# Side-chain swaps in a minibinder against a fungal lysozyme

The target was a fungal lysozyme: MRSSIFISAISFLPAALAAPMQISARDCVGPDVNPATIALIKEFEGFVPAPAPDPVGLPTVGYGHLCQSKNCGEVGFPFPLTEDTATQLLIQDVKAPQQTITLKTADGVHLNENQYGALVSWTFNVGPGNVATSSLLQRLNALEDVNTVLREELPQWKYGGGKVLPGLVRRRAAEVALGETASDVPALPVAC

The starting minibinder was: MSLERFLEGLGTRDQFFVGKFLESYAKKNKDITIEDFQKMTEKELREFLKKNSKELQEFVKERF

Folding the sequences together gives this model.
Amino acid sequence: MRSSIFISAISFLPAALAAPMQISARDCVGPDVNPATIALIKEFEGFVPAPAPDPVGLPTVGYGHLCQSKNCGEVGFPFPLTEDTATQLLIQDVKAPQQTITLKTADGVHLNENQYGALVSWTFNVGPGNVATSSLLQRLNALEDVNTVLREELPQWKYGGGKVLPGLVRRRAAEVALGETASDVPALPVAC
Amino acid sequence: MSLERFLEGLGTRDQFFVGKFLESYAKKNKDITIEDFQKMTEKELREFLKKNSKELQEFVKERF
Repeated sequence: MRSSIFISAISFLPAALAAPMQISARDCVGPDVNPATIALIKEFEGFVPAPAPDPVGLPTVGYGHLCQSKNCGEVGFPFPLTEDTATQLLIQDVKAPQQTITLKTADGVHLNENQYGALVSWTFNVGPGNVATSSLLQRLNALEDVNTVLREELPQWKYGGGKVLPGLVRRRAAEVALGETASDVPALPVAC
Repeated sequence: MSLERFLEGLGTRDQFFVGKFLESYAKKNKDITIEDFQKMTEKELREFLKKNSKELQEFVKERF
């Protein structure tokens, strides 16, 4: 690999070492996902305008915002949420999934905005912790063909309770379709 | 299948995480299997999840 941009140009420029180039992982959130990705997440999360009784104990508002408490007191917008404020909340909520994909893909992996968006939607659904240890990321980081990895790996995330769930199958298929949609707009890598 | 029907009535995040929670619970508790959960009625599943709601919330938050 040739990262010779810096070293071969300088016999000696030691003054360039005066400031540490310390970018923390927290500061590198990654690019924002495109409108197609936001629309996909909205489709599969549905819209909940205000806190309501939750029969399974996972209180949710907006587009898939998992509340920290039953009253969702951490939400910085008044209830009932509008389409606009719920979208702003979703944009905030996808920052952690964006950061996960950005930091866990090797710099040799090149993703356009749709491939990146597919992975962010997947991460939003199954959680950063499950994604971080996935075979999907291992194959991407081995520099396998991106669309092949998406097509083969995303559909594997279809199980709940030991059974294939049609809703997860449909969501994974939509994420594959997004990632396979051609785009010349790059998303990753970015400088971290 | 009562569990499959119950899960399909939830949003896709809850389908995934409730499903995974029940799998994890069955692995930790030798008195119940995932097959036992698969045979439960919707009423039994709702009652189980309400009884274990704190564990479910912690399970989900640990994955984030």

All structures and binding effects here were computed, not measured, and may be mistaken.

1. The starting design served as the first reference, and the first swap was E4Q. The binder's E4, in helix 1, only grazed target V164, L165 and P166. The swap made no appreciable difference to predicted binding and was not kept. Q4 formed a hydrogen bond to the backbone of target V164, while binder E8 lost one to target G167. The gains and losses may have cancelled.

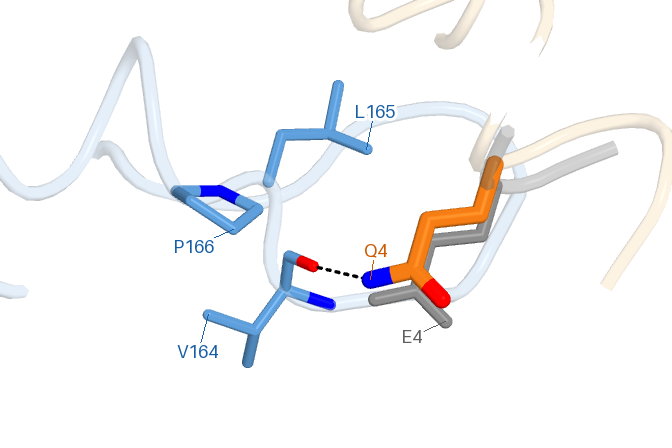
E4Q beside target V164, L165 and P166, with the old side chain gray, the new one orange and target residues blue. These views use one predicted model apiece and draw its polar contacts as dashes; some don't hold up in repeat predictions, and the text doesn't count them.

2. K20V replaced a helix 2 lysine that lightly brushed target Y159 and G161. Versus the reference, this variant was predicted to be a far weaker binder and was dropped. V20 remained marginally in contact with target G161, and binder T12 lost its packing against target L168 and R171. The local contacts hardly explained so large an effect, but valine, branched close to the backbone, suits helices poorly and may have unsettled this one.

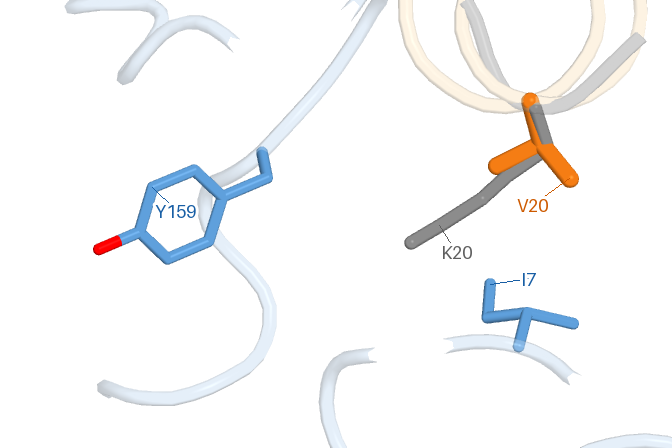
K20V shown with target I7 and Y159.

3. I34L exchanged a helix 3 isoleucine, which rested against target G161, for its isomer. Introducing it kept the predicted affinity about the same, so the reference stood. L34 met the same glycine, suggesting that either shape of aliphatic side chain could cover this patch of backbone.

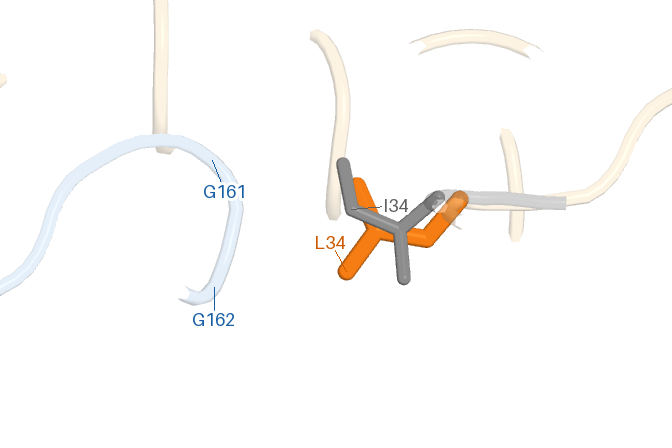
I34L shown with target G161 and G162.

4. E23Y replaced a helix 2 glutamate that lay against target G161 and hydrogen-bonded to the backbones of G161 and G162. When it was introduced, modelled binding weakened, and E23 was retained. Y23 leaned on target G162 but made neither bond. A carboxylate can accept hydrogen bonds from neighboring backbone NH groups, which glycines leave accessible, and contact with a ring was apparently a poor substitute.

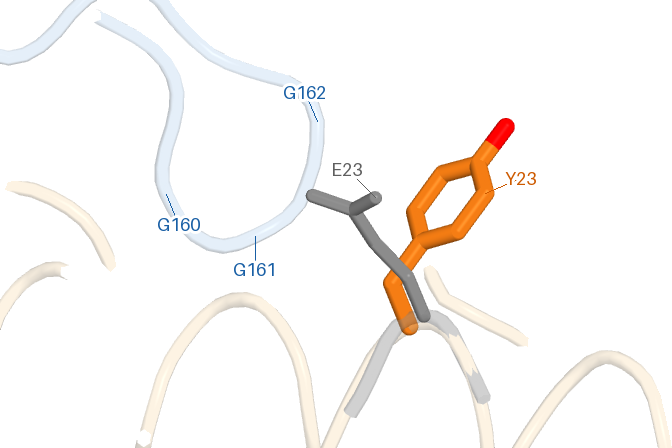
E23Y shown with target G160, G161 and G162.

5. D14K+K50Q changed two helices. Binder D14, in helix 2, touched target L58 and sat near the like charge of target D54, while K50, in helix 4, had no lasting partner. With both swaps, the binder was expected to bind about as before, and neither was kept. K14 formed a salt bridge with target D54, bonded to the L58 backbone and contacted L58 and T60. Q50 bonded to the backbones of target D54 and P55. However, binder T12 lost packing and R13 lost its bond to target T60, which may have offset these additions.

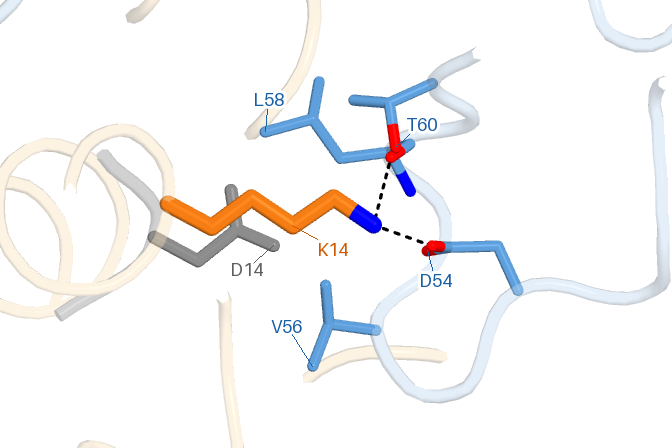
D14K shown with target D54, V56, L58 and T60.

6. F17Y+V60S placed hydroxyl groups at two nonpolar positions. Binder F17, in helix 2, had rested on target V126, and V60, in helix 4, on target L58 and L66. Against the reference, the pair was predicted to give a poorer binder and was set aside. Y17 held no consistent contact, and S60 only skimmed target L66. Lost hydrophobic packing was the likely cost, though the two swaps could not be judged separately.

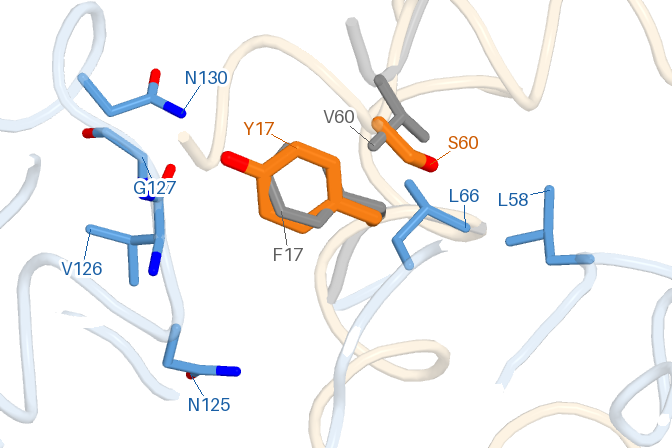
F17Y+V60S shown with target L58, L66, N125, V126, G127 and N130.

7. E4R+V18A altered two binder residues at the fringe of the interface: E4 near target V164, L165 and P166, and V18, in helix 2, near target L58. The pair made predicted binding far worse and was discarded. R4 grazed the same three residues, and A18 grazed target V56. Along helix 2, binder R13, D14 and Q15 lost contacts with target T60, L58 and L168, respectively. That helix may have shifted in response to either swap.

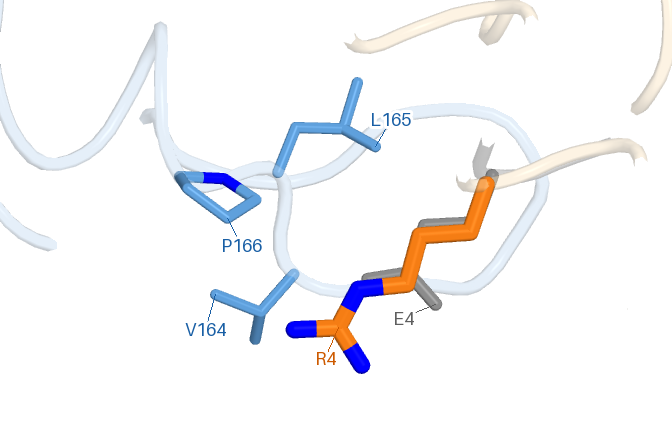
E4R shown with target V164, L165 and P166.

8. V60W enlarged the helix 4 valine that sat against target L58 and L66. The variant was predicted to be about as good a binder as the reference, which stayed in place. W60 touched target L66 but no longer L58. The site seemed to tolerate a larger nonpolar side chain without rewarding the extra bulk.

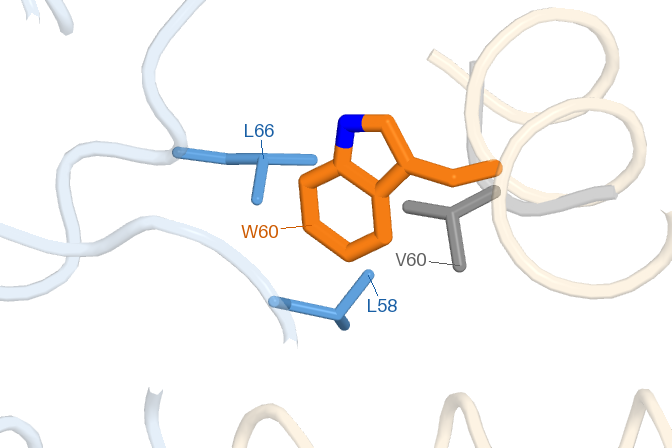
V60W shown with target L58 and L66.

9. L3H replaced a helix 1 leucine that lay against target G161. Introducing it lowered the computed affinity, so L3 stayed. H3 made no persistent contact, and a new salt bridge between binder E4 and target K163 did not make up the difference. The more polar histidine was probably less suited to covering the glycine.

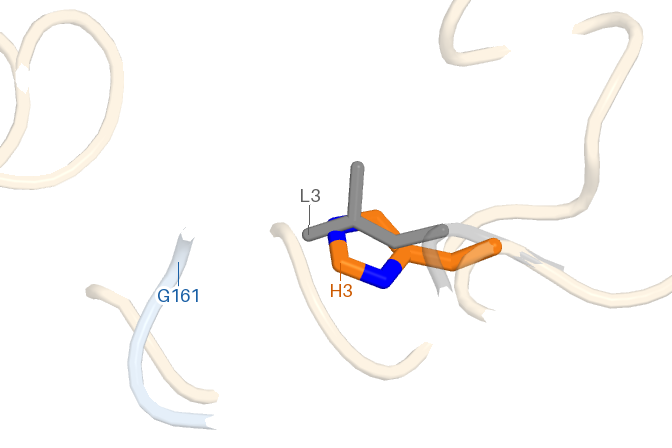
L3H shown with target G161.

10. R13Y removed a helix 2 arginine that hydrogen-bonded to target T60 and the G64 backbone and also touched L66. When it entered the reference, predicted binding was greatly weakened, and the swap was dropped. Y13 lay against target L58 and L66 but made neither hydrogen bond. This site appeared to need arginine's long reach and hydrogen-bond donors more than added nonpolar surface.

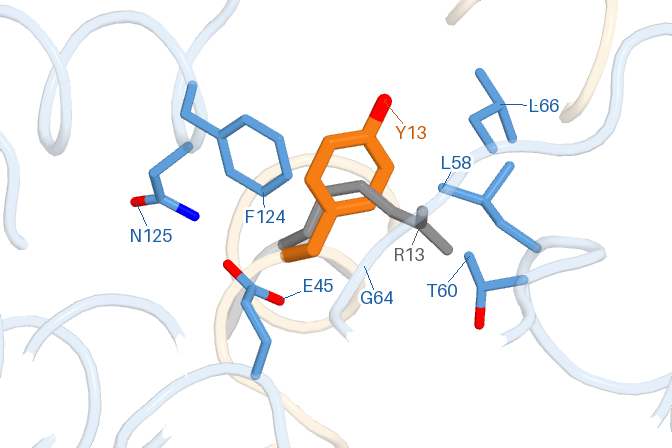
R13Y shown with target E45, L58, T60, G64, L66, F124 and N125.

11. L10W+I34L combined a swap in the binder's first loop, where L10 touched target V56, with the earlier helix 3 swap beside target G161. The binder was now predicted to bind more readily, and this variant became the reference. W10 and L34 kept the same partners. Nearby, binder T12 gained packing and backbone hydrogen bonds with target F44, while E8 let go of target L165, P166 and G167. Since I34L alone had been neutral, the tryptophan was the likely cause, perhaps by reseating the loop leading into helix 2.

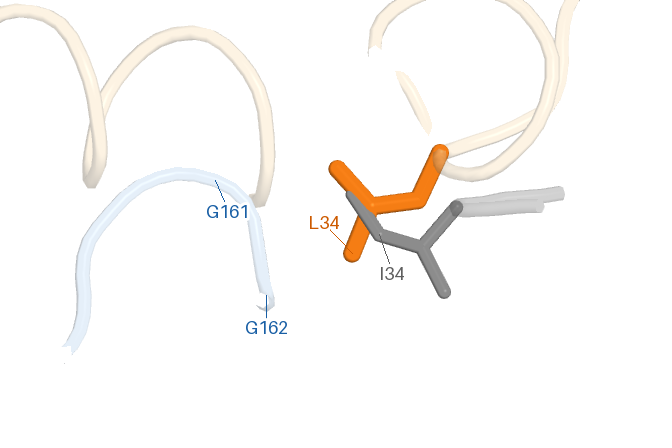
I34L shown with target G161 and G162.

12. G11M+G19N gave side chains to two binder glycines. G11, in the first loop, had grazed target F44 and E45, and G19, in helix 2, had shared a backbone-to-backbone hydrogen bond with target G161. Against the new reference, the pair was predicted to leave a far poorer binder and was rejected. The variant could not be placed reliably on the target, so its contacts were unknown. Either glycine may have allowed a tight turn or close approach that a side chain obstructed.

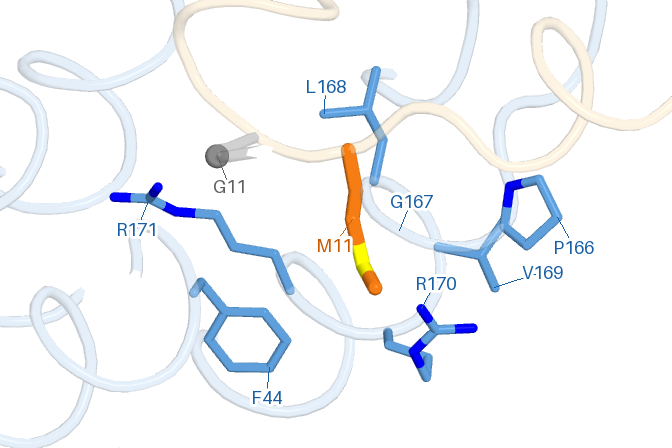
G11M, overlaid on the earlier design's pose, shown with target F44 and P166 through R171.

13. L34I restored the original isoleucine in helix 3, where leucine had been touching target G161. The reversal left predicted binding much the same, and the reference kept L34. I34 contacted the same glycine, and binder F17 regained contact with target V126. Because this variant differed from the start only by L10W, it supported crediting the earlier gain to the tryptophan.

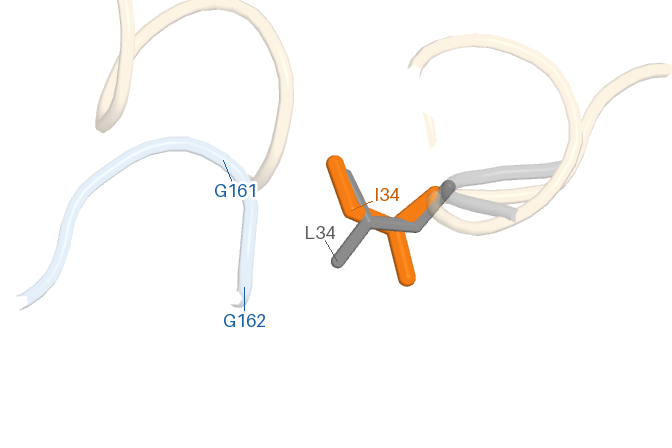
L34I shown with target G161 and G162.

14. E23K reversed the charge of the binder glutamate that bonded to the backbones of target G161 and G162. Versus the reference, the variant was modelled as much the weaker binder and was not kept. K23 found no stable partner. Like tyrosine, lysine failed to replace the carboxylate's hydrogen bonds, and its positive charge may also have been unwelcome near target K163.

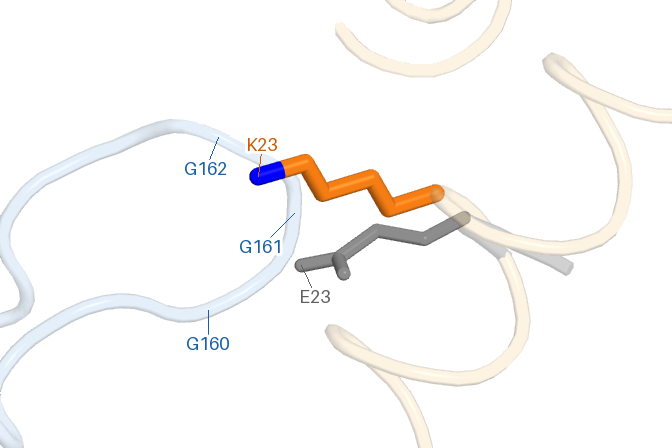
E23K shown with target G160, G161 and G162.

15. E4R+R46M changed binder E4, which by now rested against target K163, and R46, in helix 4, which just reached target V56. Introducing the pair sharply lowered the predicted affinity, and the reference stood. R4 bonded to the backbone of target V164, and M46 skimmed target P55 and V56, but binder T12 lost backbone hydrogen bonds to target F44 and E45. Both variants containing E4R had fared badly, possibly because it put a positive charge near target K163, although it was never tested alone.

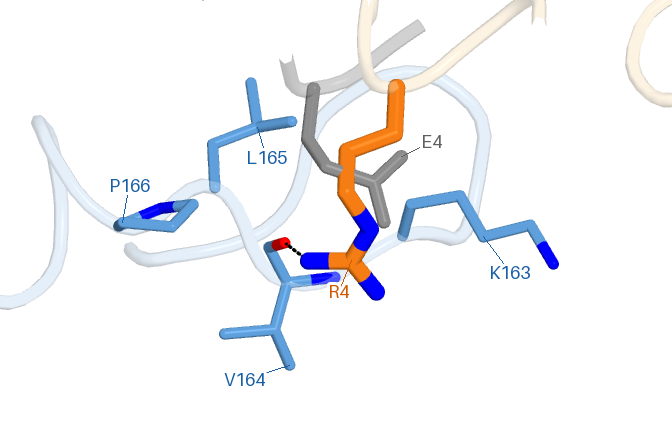
E4R shown with target K163, V164, L165 and P166.

16. F64I replaced the binder's last residue, a phenylalanine lying against target V126 and G127. When it was introduced, predicted binding improved, and the variant became the reference. I64 settled against target L66 instead, and binder F17 picked up target V126. The smaller side chain may have let the two residues share this hydrophobic surface more comfortably. The F17 contact alone was unlikely to explain the gain, since it had also returned in variants that did not improve.

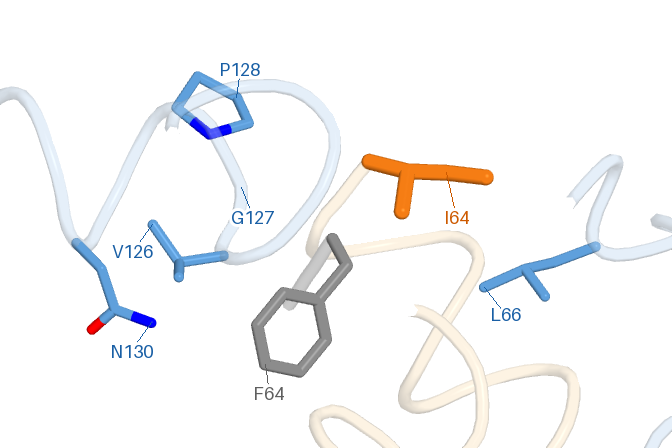
F64I shown with target L66, V126, G127, P128 and N130.

The best design overall carried L10W+I34L+F64I: MSLERFLEGWGTRDQFFVGKFLESYAKKNKDITLEDFQKMTEKELREFLKKNSKELQEFVKERI

It was predicted to bind far better than the starting design, and its interface was modelled with confidence.

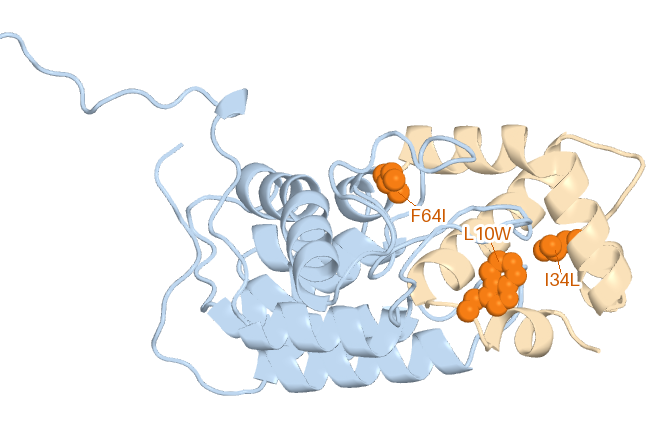
The final complex, with the target pale blue, the binder pale orange and the side chains changed by L10W+I34L+F64I as orange spheres.

The predictions favored a binder anchored by polar contacts at the start of helix 2. In the final model, binder T12 hydrogen-bonded to target F44, E45, N125 and R171, and R13 reached the backbones of target G64 and F124. Farther along, binder G19 and E23 bonded to the target's glycine-rich loop around G161, joined by Q38 from helix 3. The single swaps supported an arginine at binder position 13, a carboxylate at 23 and a nonpolar side chain at 3, with either leucine or isoleucine at 34.

Around these anchors, the predictions favored well-fitted hydrophobic side chains: tryptophan at binder position 10 against target V56, phenylalanine at 17 against target L66 and V126, valine at 60 against target L58 and L66, and isoleucine at 64 against target L66. Fit seemed to matter more than size, since one gain came from a larger residue and the other from a smaller one.

The predictions disfavored giving up the hydrogen bonds of binder R13 or E23, or placing histidine at 3 or valine at 20. With less certainty, because the swaps came in pairs, they also argued against hydroxyl groups at 17 and 60, side chains on G11 and G19, and arginine at 4. A new salt bridge or hydrogen bond was not enough on its own to improve predicted binding, so each added contact is best weighed against what the rest of the interface gives up.